The target is an alpha-L-fucosidase C-terminal domain-containing protein from the PVC group.

Target sequence: MGGRPIRSLVNENLAPYCQEDIRFTVKEGNLYAFVLARPTKDIVIKTLATGGLYEDEIARVSMLGSDERIEWNRSAAGLAIKLPQTLPGQRVVGFEIPAQ

Starting nanobody, numbered sequentially along the chain: QVQLQESGGGLVQPGGSLRLSCAASGDVSSIRAVGWYRQSPGKQRELVATIRGGRPTTHVYSVKGRFTISRENAKNAWYLQMNSLKPEDTGVYYCHALTYSLLLSWGQGTQVTVSS

The predicted pose of the binder on its target:
């Protein structure tokens, strides 16, 4: 458990991360999206909505550390990812979105 | 972090022109794309035009040919040139930026009013 006290997650006025907290990295043209809390429902990544500033095509979405086929759909509401059956991490879940 | 400041709005007669400016500060080199949005009274904010890598795109058909988005690299500024203005172009215009790490920033908005 990394040695950090559980109290820091529950005792502050700041909310802990939730599944709507997404961080991105780009490596070799591929986009990686990290959901900062273990998801309990379908994931919606609003930054990747159609009709916004992210205009690149999305053709494939895969989960890091898993060979589970990921069901996803992109709309004006965002990139929706159906909650995967098996999540490979403890808290952070990553998705790879290859370059087109 | 990126901060955005709009300017150049105002009152103009139909058929007139305005040039909106969006000045960026902070981590400006991280900006991947900039867009201009507008919000008319009682309506939702809509994307008007974007620019990415020097390539502009117009997203609202009624402004095509009248509005031009551009960038001036030396000043870390983006512009929306609005020509042949019509009353329906009235609204608050917002600058919006997307970084290479997909962070979003909004400006405060600048009012454009087209009326005689």
């Amino acid at each position: 458990m990394g040695g950090r006290p559980i109290r820091s997650l529950v005792n502050e006025n700041l909310a802990p991360y939730c599944q709507e907290d997404i961080r991105f990295t780009v490596k070799e043209g591929n986009l990686y999206a990290f959901v900062l809390a273990r998801p309990t429902k379908d994931i919606v990544i609003k930054t990747l909505a159609t009709g916004g500033l992210y205009e690149d095509e999305i053709a494939r979405v895969s989960m890091l550390g898993s060979d589970e086929r990921i069901e996803w759909n992109r709309s004006a509401a965002g990139l929706a990812i159906k909650l995967p059956q098996t999540l490979p991490g403890q808290r952070v879940v990553g998705f790879e979105i290859p370059a087109q | 972090q990126v901060q955005l400041q709009e300017s150049g709005g105002g009152l103009v007669q139909p058929g007139g022109s305005l040039r909106l400016s969006c000045a960026a500060s902070g981590d400006v080199s991280s900006i991947r794309a900039v867009g201009w949005y507008r919000q008319s009274p009682g309506k939702q904010r809509e994307l008007v035009a974007t620019i990415r890598g020097g390539r502009p795109t117009t997203h609202v058909y009624s402004v095509k040919g009248r509005f031009t988005i551009s960038r001036e690299n030396a000043k870390n500024a983006w512009y929306l040139q609005m020509n042949s203005l019509k009353p329906e172009d009235t609204g608050v215009y917002y600058c919006h930026a997307l970084t290479y790490s997909l962070l979003l920033s909004w400006g405060q908005g600048t009012q454009v009013t087209v009326s005689s």

All structures here are models, and every effect on binding is a computed estimate that no experiment has checked.

## Step 1: positions 35, 98 and 100

We mutate the binder's Gly35 to Lys, Leu98 to Arg and Tyr100 to Arg, and the variant greatly underperforms the starting design in silico. Leu98 lay against target Leu53 and Tyr54, while Gly35 grazed Leu53 and Tyr100 grazed Val26. The variant cannot be placed reliably, perhaps because these nonpolar surfaces accommodate charge poorly.

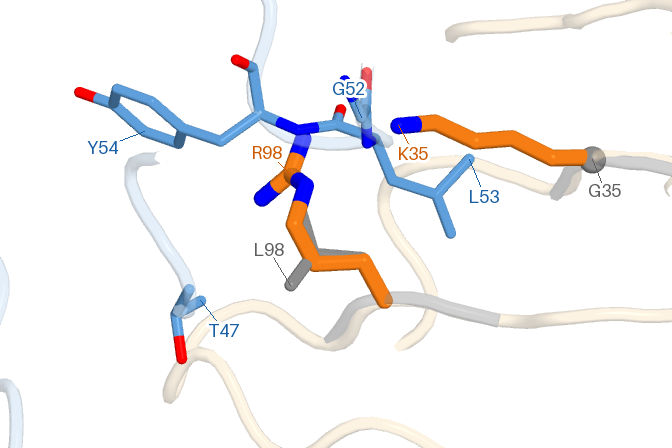
Leu98 to Arg and Gly35 to Lys are overlaid on the earlier pose near target Leu53 and Tyr54, with old side chains gray, new ones orange and target residues blue. In every panel, a dashed line is a polar contact in that particular model; the text follows the consensus of the predictions, so the two can differ.

## Step 2: positions 98 and 102

Leu98 to Phe with Leu102 to Val is far inferior by the score. Leu102, in CDR3, covered target Phe24, Leu31, Thr47 and Tyr54. Valine may be too short for that patch, or phenylalanine too bulky beside Leu53, but the pose is too uncertain to tell.

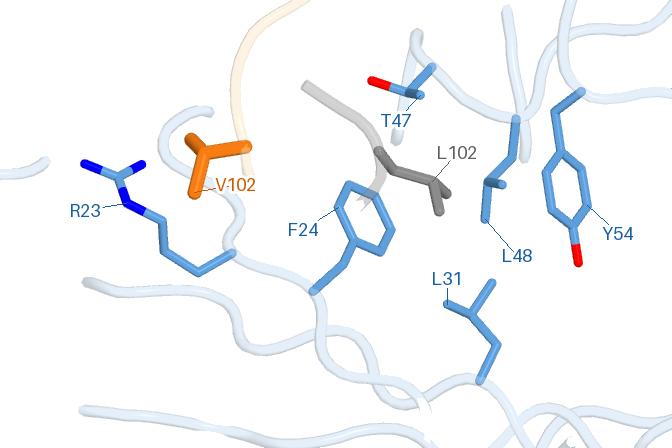
Leu102 to Val is overlaid on the earlier pose by target Phe24, Leu31 and Tyr54.

## Step 3: positions 33 and 104

Ala33 to Pro and Leu104 to Tyr make a much poorer predicted binder. Both original residues brushed target Leu53, and Leu104 also Thr47. No dependable pose emerges; proline may distort CDR1, or tyrosine may lack room.

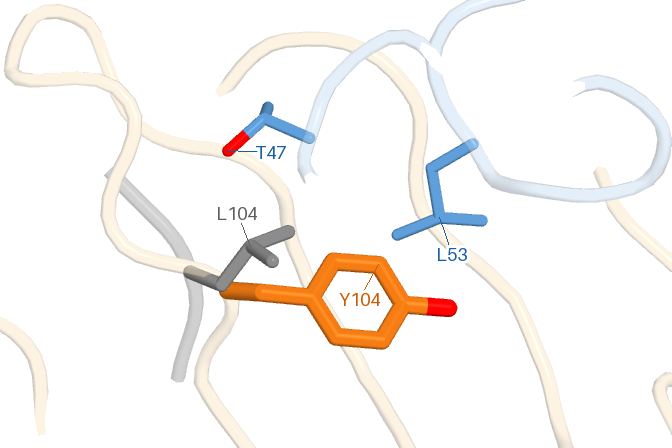
Leu104 to Tyr is overlaid on the earlier pose near target Thr47 and Leu53.

## Step 4: positions 34 and 104

With Val34 to Met and Leu104 to Ile, the modelled interface deteriorates sharply. Both mutations are conservative and both positions only skimmed target Leu53, so the contacts do not explain why docking becomes uncertain.

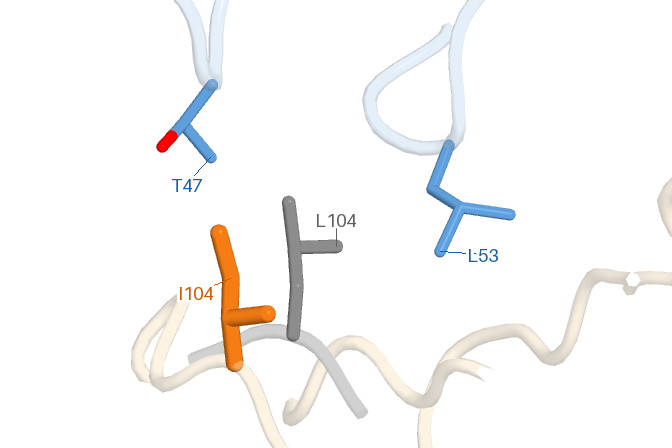
Leu104 to Ile is shown beside target Thr47 and Leu53.

## Step 5: positions 50, 101 and 102

Thr50 to Val, Ser101 to Asp and Leu102 to Trp together outperform the starting design in silico, and all three enter the incumbent, our best design so far. Trp102 keeps the leucine's contacts and adds target Val26 and Leu48, as a broad ring on a hydrophobic patch might. Val50, in CDR2, stays against Leu53 but gives up threonine's hydrogen bond to Glu55. Position 101 trades a faint touch on Phe24 for one on Val26.

Elsewhere, binder Ala33 settles onto Leu53, Gln44 hydrogen-bonds to target Lys46, and Leu47 leaves target Gly52. Binder Arg52 exchanges its salt bridge with Asp56 for a hydrogen bond to the Gly52 backbone. Tryptophan plausibly contributes, though no mutation is isolated.

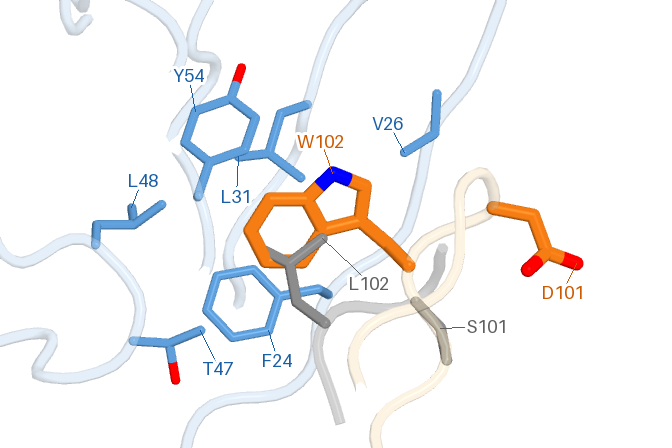
Leu102 to Trp and Ser101 to Asp appear with target Phe24, Val26, Leu31, Leu48 and Tyr54.

## Step 6: positions 29 and 103

Ser29 to Phe with Leu103 to Gln is superior by the score, and both are carried forward. Neither position has a lasting contact with the target before or after, so the contacts leave this gain unexplained.

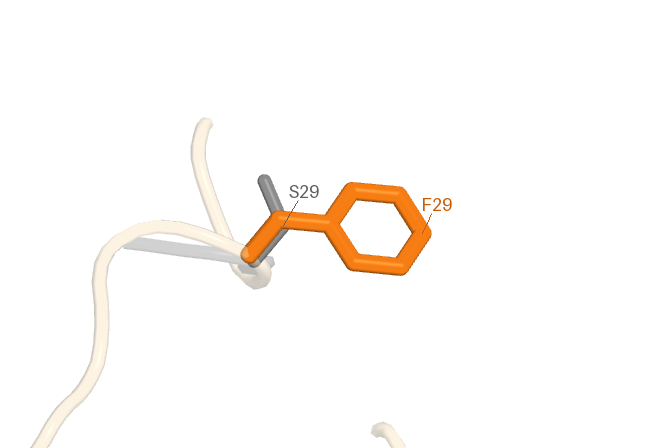
Ser29 to Phe is shown with no target residue close enough to draw.

## Step 7: positions 33 and 52

Next come Ala33 to Ile and Arg52 to Ala, which fall far below the incumbent in silico. Arg52 hydrogen-bonded to the backbone of target Gly51 and Gly52 and rested on Glu55. Alanine cannot supply those bonds, and isoleucine may crowd Leu53 where Ala33 fitted. Either could explain the unreliable pose.

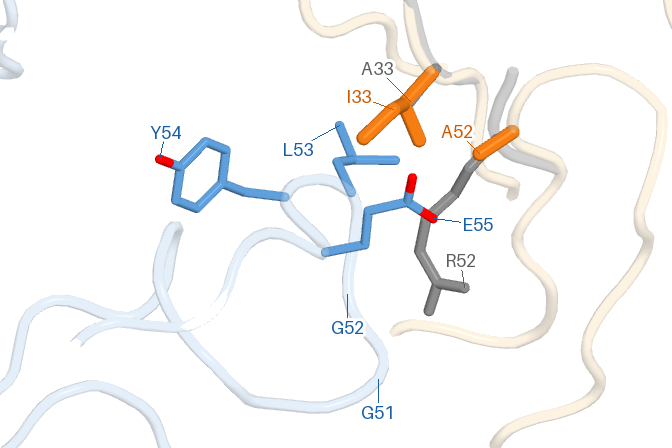
Arg52 to Ala and Ala33 to Ile are overlaid on the earlier pose along target Gly51 to Glu55.

## Step 8: positions 98 and 102

Leu98 to Tyr plus Trp102 to Phe gives a far poorer predicted binder, with no trustworthy placement. Phenylalanine may cover less of the target's Phe24 patch than tryptophan did, and tyrosine may fit badly against Leu53 and Tyr54.

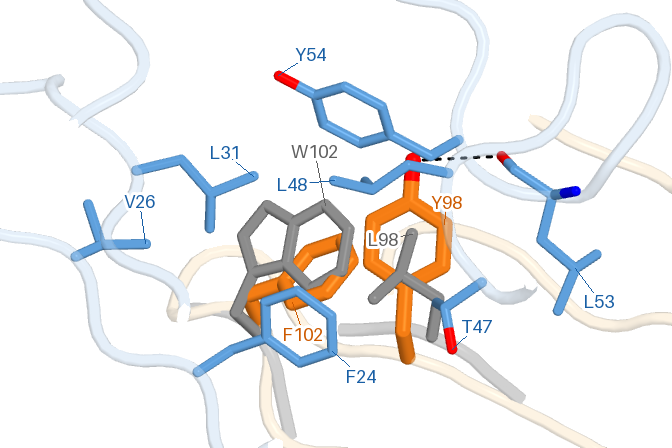
Trp102 to Phe and Leu98 to Tyr appear with target Phe24, Leu31, Leu53 and Tyr54.

## Step 9: positions 50 and 97

After Val50 to Glu and Ala97 to Phe, the modelled interface deteriorates badly. Val50 sat against target Leu53, which Ala97 only grazed. The model finds no convincing arrangement, possibly because a charge or a large ring is hard to fit near that leucine.

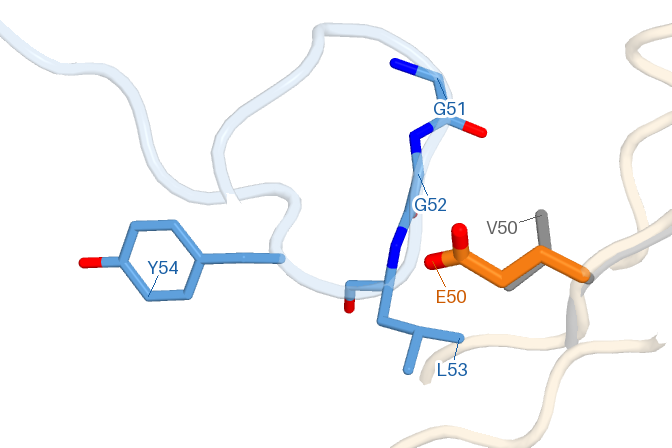
Val50 to Glu is overlaid on the earlier pose near target Gly52 and Leu53.

## Step 10: positions 32 and 98

Arg32 to Gly with Leu98 to Phe greatly underperforms in silico, leaving the pose unresolved. Glycine removes the CDR1 side chain that lay on target Tyr54 and formed a salt bridge with Asp56. Phe98 recurs from step 2, again with a companion mutation, so its own effect stays uncertain.

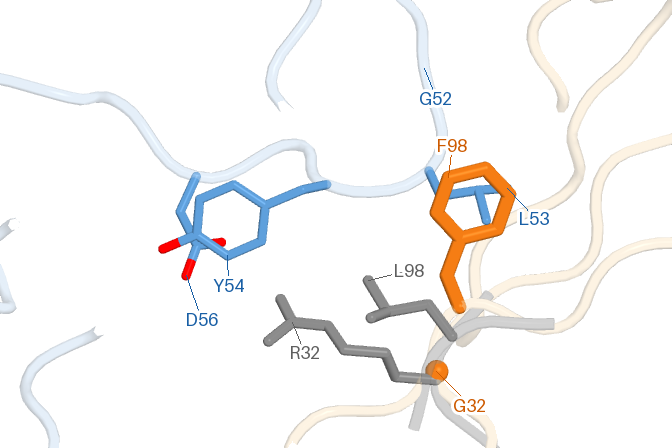
Leu98 to Phe and Arg32 to Gly are overlaid on the earlier pose near target Leu53, Tyr54 and Asp56.

## Step 11: positions 29 and 102

We revert Phe29 to Ser and Trp102 to Leu, and the result is far inferior by the score. Leucine keeps target Phe24, Leu31 and Tyr54 but loses Val26, Thr47 and Leu48, and binder Arg52 loses its bond to Gly51. Position 29 stays clear of the target. The shrunken footprint suggests tryptophan matters, although the reversion at 29 may contribute.

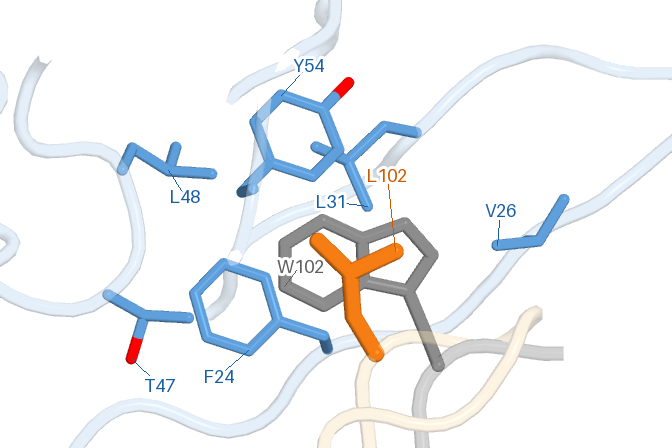
Trp102 to Leu is shown among target Phe24, Val26, Leu31, Thr47, Leu48 and Tyr54.

## Step 12: positions 52 and 104

Arg52 to Lys and Leu104 to Gly yield a much poorer predicted binder. Lysine keeps the charge but lacks arginine's forked tip for bonding to the target's two glycines. Gly104 removes a side chain that in the incumbent rests on Phe24 and Thr47. Either loss could leave the docking as uncertain as it is.

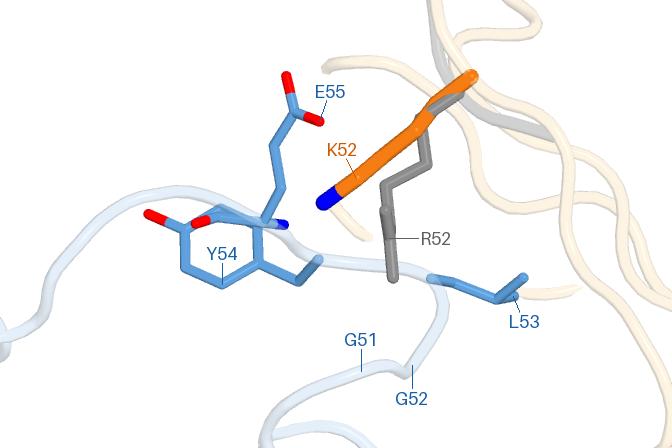
Arg52 to Lys is overlaid on the earlier pose beside target Gly51, Gly52 and Glu55.

## Step 13: positions 97 and 100

The modelled interface deteriorates markedly with Ala97 to Gly and Tyr100 to Val. Their light contacts with target Leu53 and Val26, respectively, disappear, and binder Leu98 comes off Tyr54. A more flexible CDR3 is one possible explanation.

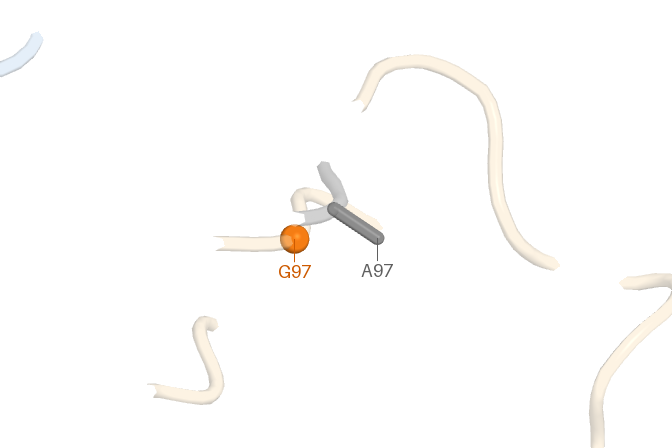
Ala97 to Gly is shown without any target residue in drawing range.

## Step 14: positions 32, 50 and 101

Arg32 to Gly, Val50 to Pro and Asp101 to Lys underperform heavily in silico, and no credible pose remains. Arginine's link to target Tyr54 and Asp56 is removed, proline may bend the backbone beside Leu53, and a charge reverses near Val26. We cannot separate these effects.

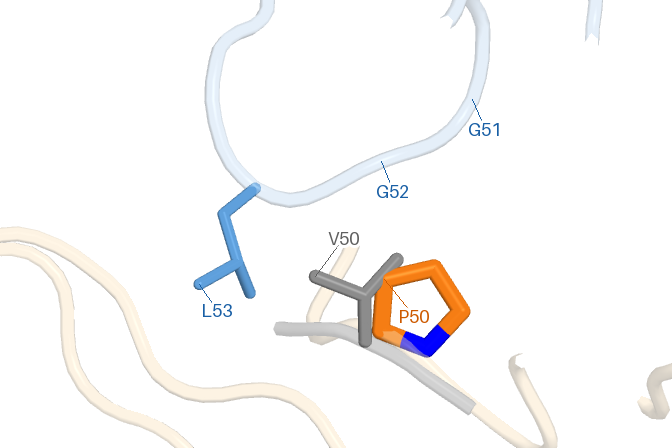
Val50 to Pro is overlaid on the earlier pose near target Gly51, Gly52 and Leu53.

## Step 15: positions 34 and 100

Val34 to Phe with Tyr100 to Glu is far inferior by the score. The original residues made only glancing contact, with target Leu53 and Val26 respectively, which hardly explains the doubtful placement. Extra bulk at 34 might disturb the nanobody's own core.

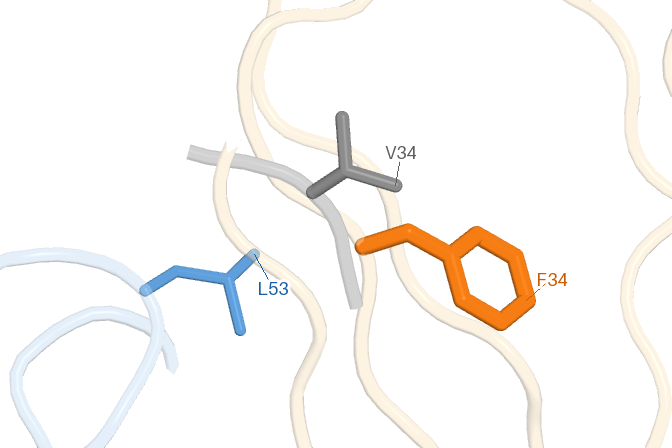
Val34 to Phe is shown near target Leu53.

## Step 16: positions 35 and 101

Gly35 to Leu and Asp101 to Arg produce a far poorer predicted binder that cannot be docked with confidence. Gly35 lay just at the edge of target Leu53 and, as in step 1, may have no room for a side chain. The charge reversal near Val26 could also be responsible.

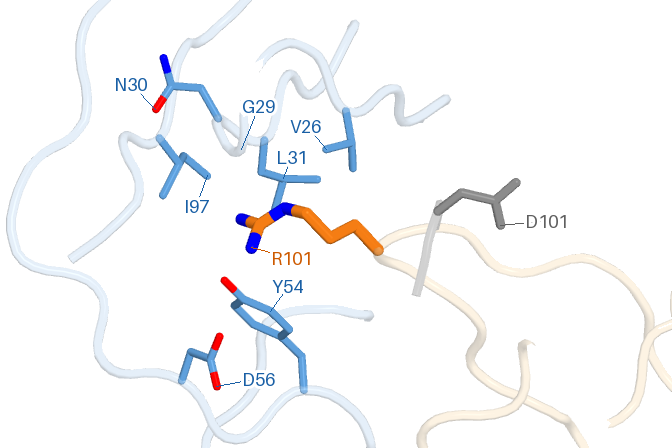
Asp101 to Arg is overlaid on the earlier pose near target Val26, Leu31, Tyr54 and Asp56.

## Step 17: positions 100 and 104

Tyr100 to Arg with Leu104 to Thr greatly outperforms the incumbent in silico, and both are kept. Arg100 has no persistent target contact, whereas tyrosine brushed Val26. The smaller Thr104 retains Phe24 and releases Thr47.

The pose shifts. Binder framework residue Tyr37 now lies against target Lys46 and Leu53 and hydrogen-bonds to the Lys46 backbone. Meanwhile, binder Arg32 loses Tyr54 and Asp56, and Leu98 loses Tyr54. Threonine may make room for this seating, but neither mutation is tested alone. Arg100 also appeared in step 1, a reminder that a losing combination does not condemn each member.

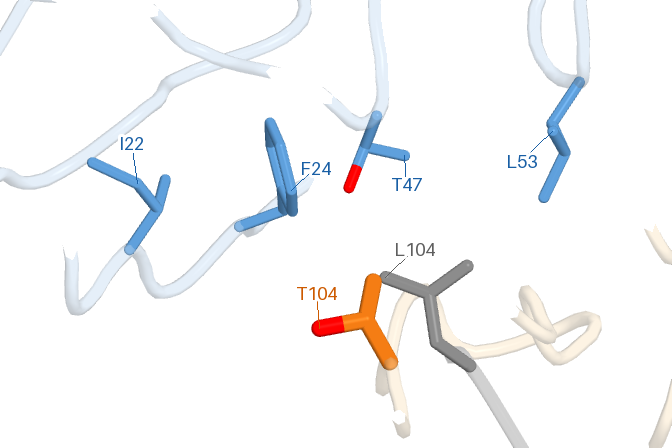
Leu104 to Thr is shown with target Ile22, Phe24, Thr47 and Leu53.

## What this target wants

The step 17 design is the best overall, with a confidently modelled interface far superior to the start by the score. It carries Phe29, Val50, Arg100, Asp101, Trp102, Gln103 and Thr104.

Final sequence: QVQLQESGGGLVQPGGSLRLSCAASGDVFSIRAVGWYRQSPGKQRELVAVIRGGRPTTHVYSVKGRFTISRENAKNAWYLQMNSLKPEDTGVYYCHALTRDWQTSWGQGTQVTVSS

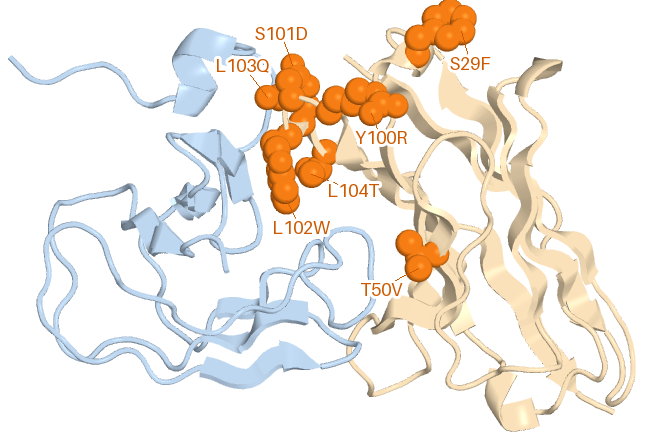
The final complex has the target pale blue, the binder pale orange and side chains that differ from the start as orange spheres.

The predictions favor a large aromatic at binder position 102, where tryptophan spans target Phe24, Val26, Leu31, Leu48 and Tyr54, with a modest threonine at 104 also meeting Phe24. Around target Leu53 they favor small or medium nonpolar side chains: Ala33, Val50 and Leu98. These are joined by His96, which also hydrogen-bonds to target Thr47.

Binder Arg52 supplies hydrogen bonds to the target's Gly51 and Gly52 backbone. The framework matters too: Tyr37, Arg45 and Trp106 meet target Lys46, while binder residues 44, 46 and 47 lie along Ala49, Ala76 and Ala77. The salt bridges to Asp56 appear dispensable.

With the caution that every mutation came in combination, the predictions argue against shrinking 102, replacing Arg52, or introducing charge, aromatic bulk or proline among the residues crowded around target Leu53.